The surface this nanobody covered on a DUF503 domain-containing protein from Lactobacillales combined a charged, lysine-rich helical stretch with the end of another helix and loops bearing several nonpolar side chains. Nothing was tested at the bench; the structures and all effects on binding were computed.

Target sequence: MILLGLEITFTFASDSLKDKRRILQSMMKKVSAKYGVSVAETGDQDVINQAILGMGIVSNSYGFAEKMLNQAVDFCEANYPIEVIQQDWYE

Starting nanobody: QLQLVESGGGLVQAGGSMRLSCAASGFSDNYVMGWHRQAPGKQRELVAKIFLKFPIYDDSVKGRFTISRDNTKNTVYLQMNSLKVEDTAVYYCAANDANTYDDKRYWGQGTQVTVSS

Here is the predicted structure of the unmutated complex.
């Protein structure tokens, strides 16, 4: 059994926590539905222009799990006003 | 009734400017609004989209195009400056709900933009 996790730290061009939270809620819903990952905000909840998002997936293939998590990050960068500044992998 | 109706397309010389409008009746601010384009023989591609007040642009149009949204008029705009022949396409207004798990997208009928050299 492969259990793979990825935490991403990213910045926003947001000037309000309200807008940040609406962006995060949309992003988490789309990512979980599209890539089959469990997702949660794992840090910087009260920081206006930064967030930490944790993602996890269970698989029988490390390559598949890694691909899905990488594609989830690519989706976020392509579809939301964020810039990923750090990635931390958990195995 | 959810409807998207584009207007403002036409013929323009390279280096010129054009403003597209999309009447977007029935779409709340929970919707991501956007513009896509399809050139002859090519797939439809994202040009720009906006959620709340945050735009995202395709790299090919950054610095030249500006997307905006007026919720009081239920209208989405695309201001296109420094137009190139490569910008010639049918431009489509699009919308999708930001807060659902599906990717269902609503489309307008499109407006032709032709950039002549």
């Amino acid at each position: 059994m492969i259990l793979l996790g990825l935490e991403i730290t990213f910045t926003f061009a947001s000037d309000s926590l309200k807008d940040k939270r609406r962006i995060l809620q949309s992003m988490m819903k789309k990512v979980s539905a599209k890539y089959g990952v469990s997702v949660a905000e794992t840090g910087d909840q009260d920081v206006i222009n930064q967030a930490i998002l944790g993602m996890g997936i269970v698989s029988n293939s490390y390559g598949f799990a890694e691909k899905m998590l990488n594609q989830a990050v690519d989706f976020c960068e392509a579809n939301y006003p964020i810039e990923v500044i750090q990635q931390d992998w958990y195995e | 009734q959810l409807q998207l109706v584009e207007s403002g397309g036409g013929l323009v010389q390279a280096g010129g400017s054009m403003r597209l409008s999309c009447a977007a009746s029935g779409f709340s601010d929970n919707y991501v609004m956007g513009w896509h384009r399809q050139a002859p023989g090519k797939q439809r591609e994202l040009v720009a989209k906006i959620f709340l007040k945050f735009p995202i642009y395709d790299d090919s149009v950054k610095g030249r195009f500006t997307i905006s949204r007026d919720n009081t008029k239920n209208t989405v705009y695309l201001q296109m400056n420094s137009l190139k022949v490569e910008d010639t396409a049918v431009y489509y207004c699009a919308a999708n709900d930001a807060n659902t798990y599906d990717d269902k997208r609503y489309w307008g009928q499109g407006t032709q933009v032709t950039v002549s050299s």

Numbering runs sequentially along each chain, with no antibody scheme. Residues belong to the binder unless marked as the target's. Each step mutated the current lead, initially the starting sequence.

Step 1 combined K49T, I56Y and Y101L. In CDR2, K49 had hydrogen-bonded to target N79 and I56 had rested on target N79 and Y80, while Y101 in CDR3 lay against target K29 and A33. This binder was predicted to be a far weaker hit than the current lead. It could not be placed reliably, so no single mutation could be blamed.

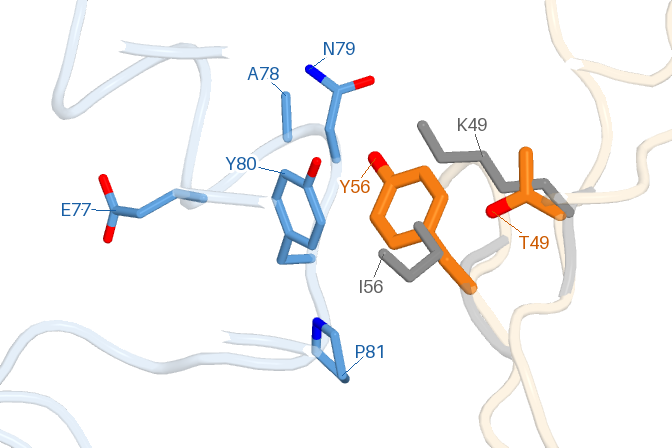
I56Y and K49T are overlaid on the earlier pose beside target E77 to P81, with old side chains gray, new ones orange and target residues blue. The close-ups each come from a single predicted structure, whose polar contacts are dashed; the text goes by what most predictions agree on, which may be fewer bonds.

Step 2 paired N30R with L52N. N30 in CDR1 had hydrogen-bonded to target R22, and L52 had leaned on target D19 and R22. The variant was expected to show far weaker binding than the current lead. No convincing pose emerged, perhaps because one arginine repelled another or because asparagine could not replace leucine's nonpolar contact.

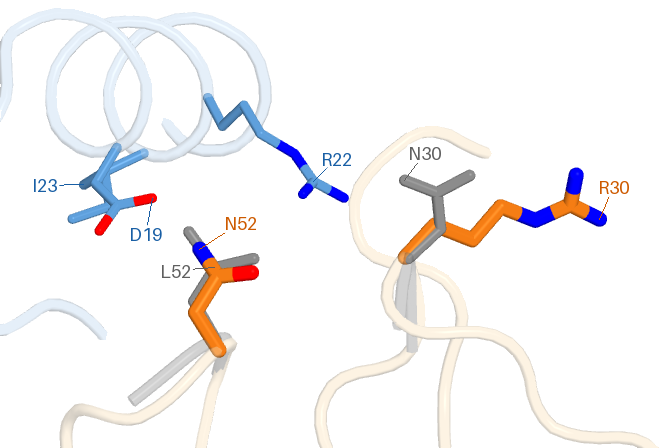
L52N and N30R are overlaid on the earlier pose near target D19, R22 and I23.

Step 3 tried K53L and N99E. K53 had formed salt bridges with target D15 and D19, and N99 a backbone hydrogen bond with target K29. The prediction marked the pair as strongly affinity-reducing. Its placement was uncertain, though removing a positive charge beside two aspartates was a plausible cost.

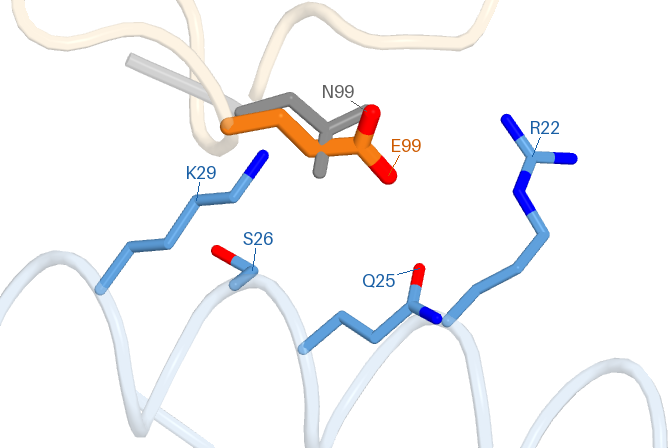
N99E is overlaid on the earlier pose near target R22, Q25, S26 and K29.

Step 4 introduced N30P and F54W. N30 had bonded to target R22, and F54 had nestled among target A13, S14, D19, I23 and P81. The result was modelled as a much weaker hit, without a dependable pose. Proline may have distorted CDR1, or tryptophan may have been too bulky.

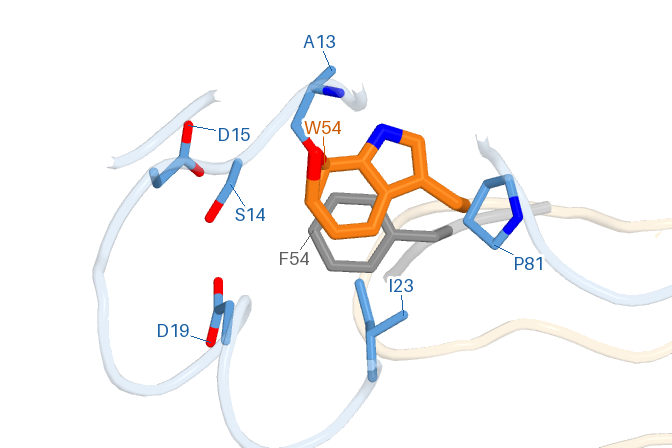
F54W is shown with target A13, S14, D15, D19, I23 and P81.

Step 5 made N30Q, I56Y and D103Q. N30 had bonded to target R22, I56 had touched target N79 and Y80, and D103 had formed a salt bridge with target K34. Far weaker binding was expected. The new contacts were unresolved, but neutral glutamine could not have preserved the charge pair.

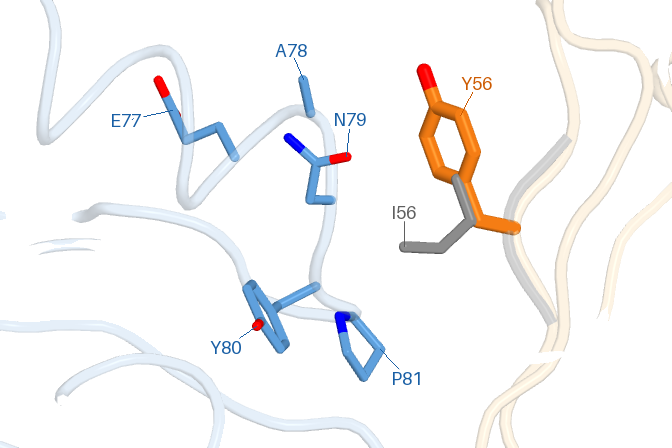
I56Y is overlaid on the earlier pose beside target E77 to P81.

Step 6 brought F54P, T100K and Y101P. F54 had occupied the patch around target I23 and P81, T100 had made a backbone hydrogen bond to target K30, and Y101 had touched target K29 and A33. The set was computed to be sharply affinity-reducing, with no trustworthy pose. Prolines could have bent both loops, and the lysine may have been repelled by the target's own.

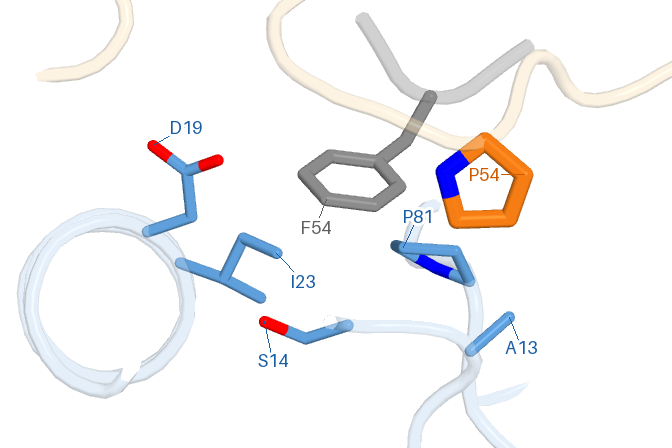
F54P is overlaid on the earlier pose among target A13, S14, D19, I23 and P81.

Step 7 used I56A and Y101T, where isoleucine had met target N79 and Y80 and tyrosine had met target K29 and A33. This was a far weaker predicted hit than the current lead. Both side chains shrank, but without a credible pose their effects could not be separated.

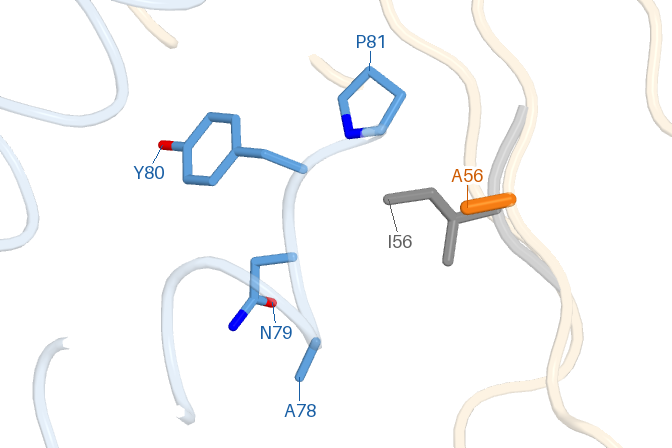
I56A is overlaid on the earlier pose beside target A78 to P81.

Step 8 coupled F51A with N96L. F51 had pressed against target I23, whereas N96 had only grazed target K30. The variant was expected to bind much more weakly. It found no clear orientation, possibly because alanine left a gap where the ring had been.

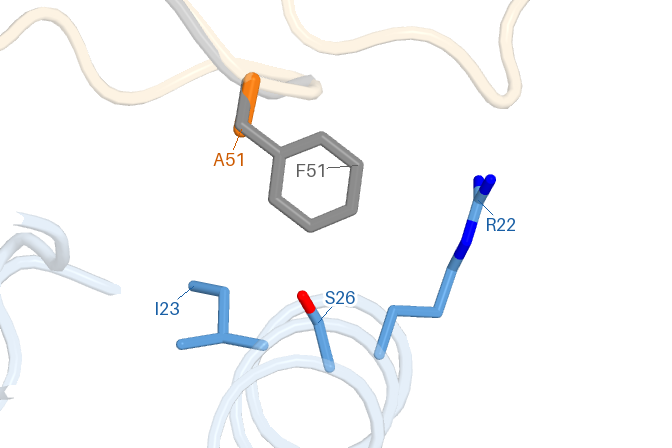
F51A is overlaid on the earlier pose near target R22, I23 and S26.

Step 9 tried T100D and R105Y. T100 had made a backbone hydrogen bond to target K30, and R105 had no consistent partner. The prediction marked the pair as affinity-enhancing, and the variant became the current lead. D100 kept the backbone bond and Y105 made no lasting contact, so contacts did not explain the gain. Both mutations lowered the net charge, which may have suited the target's basic helix.

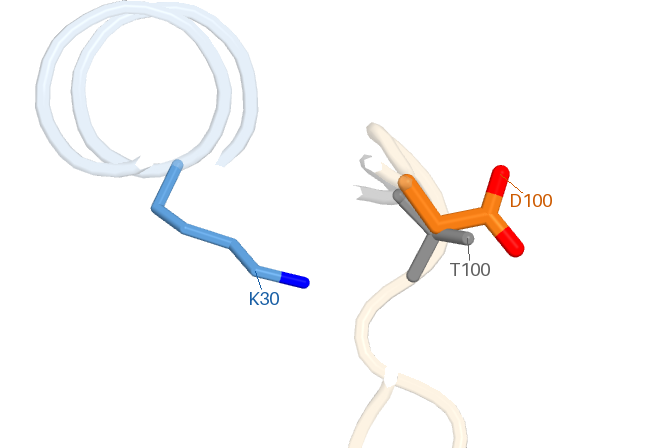
T100D is shown with target K30.

Step 10 added F54R and D97W. F54 had contacted target S14, D19, I23 and P81, and D97 had a backbone hydrogen bond to target K30. This binder was modelled as a far weaker hit than the current lead and could not be positioned with confidence. Charge in a partly nonpolar patch, or bulk replacing an acid near lysine, could have been responsible.

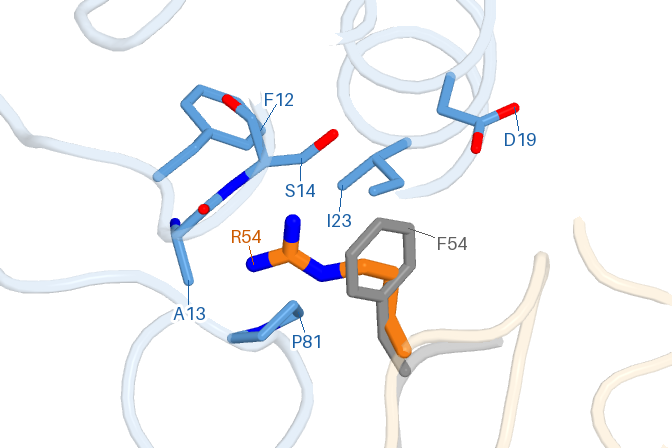
F54R is shown with target F12, A13, S14, D19, I23 and P81.

Step 11 combined L52D, F54V and D103W. L52 had touched target D19 and R22, F54 had sat by target I23 and P81, and D103 now had salt bridges to target K30 and K34. Much weaker binding was expected. No reliable pose emerged, but an acid beside target D19 and the loss of those bridges were reasonable suspects.

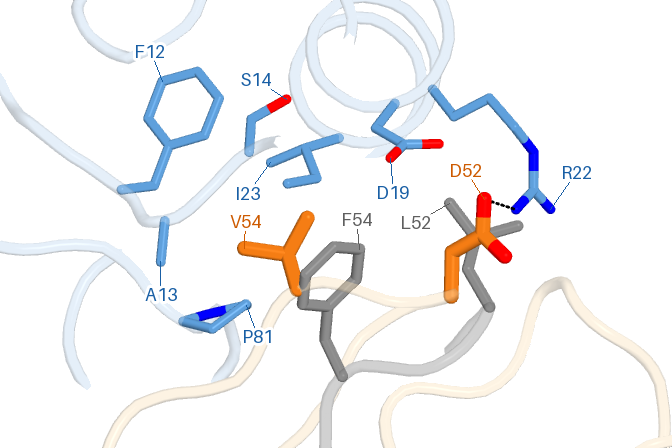
F54V and L52D are shown with target F12, A13, S14, D19, R22, I23 and P81.

Step 12 made F51S, F54Y and Y101S. Both phenylalanines had touched target I23, with F54 also reaching target S14, D19 and P81, while Y101 had covered target K29 and A33. The trio was computed to be strongly affinity-reducing. Its placement was doubtful, and lost nonpolar packing was one possible cause.

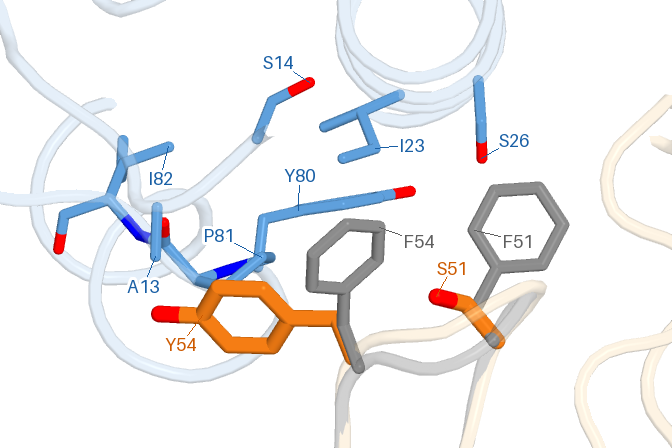
F54Y and F51S are overlaid on the earlier pose near target A13, S14, I23, S26 and Y80 to I82.

Step 13 introduced F54V, N96L and N99D. F54 had lain against target S14, D19, I23 and P81, N96 had by now hydrogen-bonded to target K30, and N99 had a backbone bond to target K29. This binder was predicted to be a stronger hit and became the current lead.

V54 fitted against target F12, A13, S14, I23 and P81, L96 met target N79, and D99 only brushed target K30. K49 traded its bond to target N79 for bonds to the backbone of target E77, A78 and Y80, while I56 left target N79 and Y80. The binder appeared to have reseated, perhaps helped by the smaller valine. F54V and N96L had each appeared in a rejected variant, so the accompanying mutations evidently mattered.

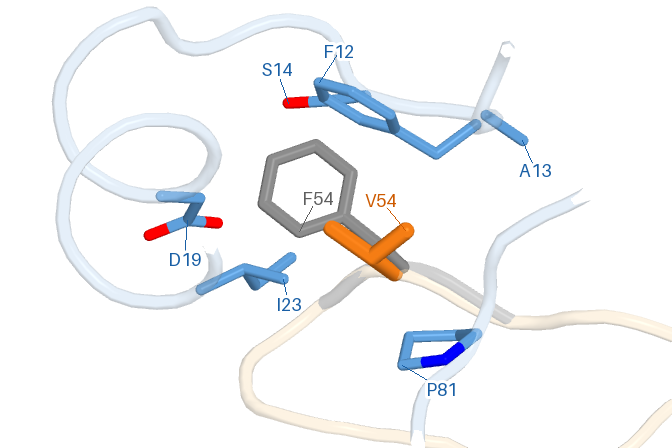
F54V is shown among target F12, A13, S14, D19, I23 and P81, with the old binder overlaid on the new pose.

Step 14 tried V54I, D99G and Y105H. V54 had filled the patch around target I23, D99 had skimmed target K30, and Y105 had acquired a hydrogen bond to target N79. The variant was expected to bind far more weakly than the current lead.

I54 lost target I23, G99 made a backbone bond to target K29, and H105 still bonded to target N79. Some contacts appeared, including a salt bridge from K53 to target D15, but those from K62 to target E83 and D103 to target K30 disappeared. A poorer fit at 54 or a floppier, less acidic CDR3 may have outweighed the gains.

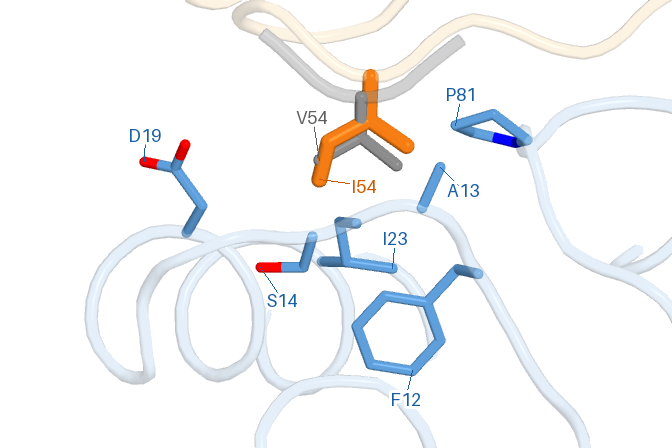
V54I is shown with target F12, A13, S14, D19, I23 and P81.

Step 15 paired V32I with I56Y. V32 had scarcely reached target N79, and I56 now rested on target P81, I82 and E83. The prediction classed the pair as affinity-enhancing, and both were carried forward. I32 reached target Y80 and Y56 lay on target P81 and I82. Y105 settled against target N79 and D99 gained a backbone bond to target K29, although K62 lost its bridge to target E83. Larger side chains probably covered this target loop better. I56Y had been rejected twice, but with other partners and before the binder shifted.

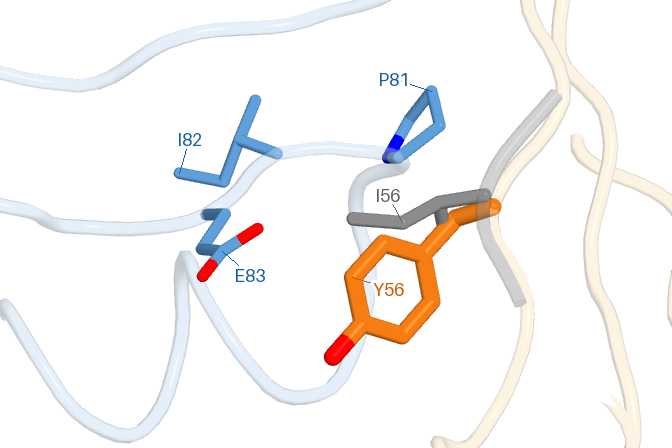
I56Y is shown with target P81, I82 and E83.

Step 16 combined S28I, N30H and Y101T. S28 had no regular contact, N30 had hydrogen-bonded to target R22, and Y101 had touched target K29 and A33. This binder was modelled as a stronger hit, and all three mutations were kept. I28 stayed unengaged, H30 hardly met target R22, and T101 retained both partners. D100 gained a salt bridge to target K30, a possible source of the improvement that could not be assigned to one mutation.

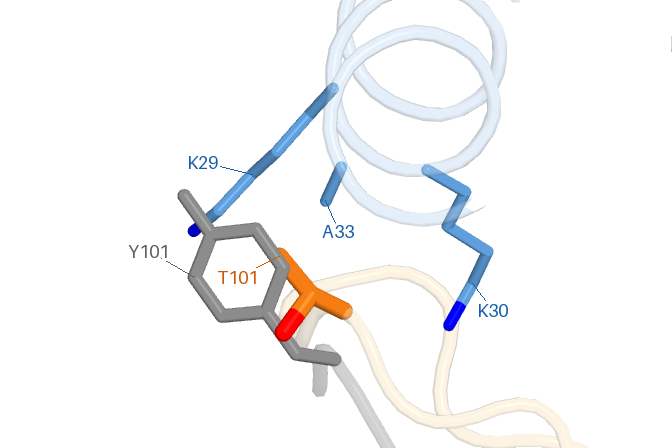
Y101T is shown with target K29, K30 and A33.

That design was the best overall, with a confidently modelled interface and far better predicted binding than the start. It carried S28I, N30H, V32I, F54V, I56Y, N96L, N99D, T100D, Y101T and R105Y.

Final nanobody: QLQLVESGGGLVQAGGSMRLSCAASGFIDHYIMGWHRQAPGKQRELVAKIFLKVPYYDDSVKGRFTISRDNTKNTVYLQMNSLKVEDTAVYYCAALDADDTDDKYYWGQGTQVTVSS

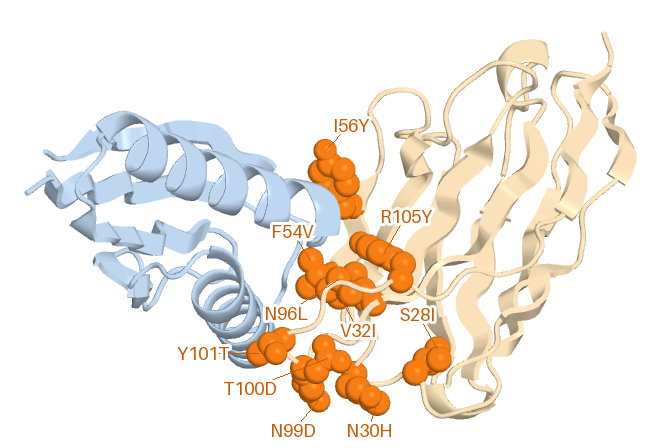
The final complex is shown with the target pale blue, the binder pale orange and side chains that differ from the start as orange spheres.

Against the target's basic helix, the predictions favored an acidic CDR3. D99, D100 and D103 paired with target R22, K30 and K34 respectively, supported by backbone bonds to target S26, K29 and K30. Threonine sufficed at 101. In CDR2, lysine suited position 53, opposite target D15, and position 49, where it bonded to the target backbone.

Elsewhere they favored fitted nonpolar packing: F51 and a compact V54 on target I23 and P81, L52 along target D19 and R22, and I32, Y56, L96 and Y105 around target N79 to I82. They disfavored combinations that put bulk or charge at 54, removed the ring at 51, made 52 polar, replaced K49, K53 or D103, or added loop prolines. Since mutations always came in groups, each of these preferences remained an inference.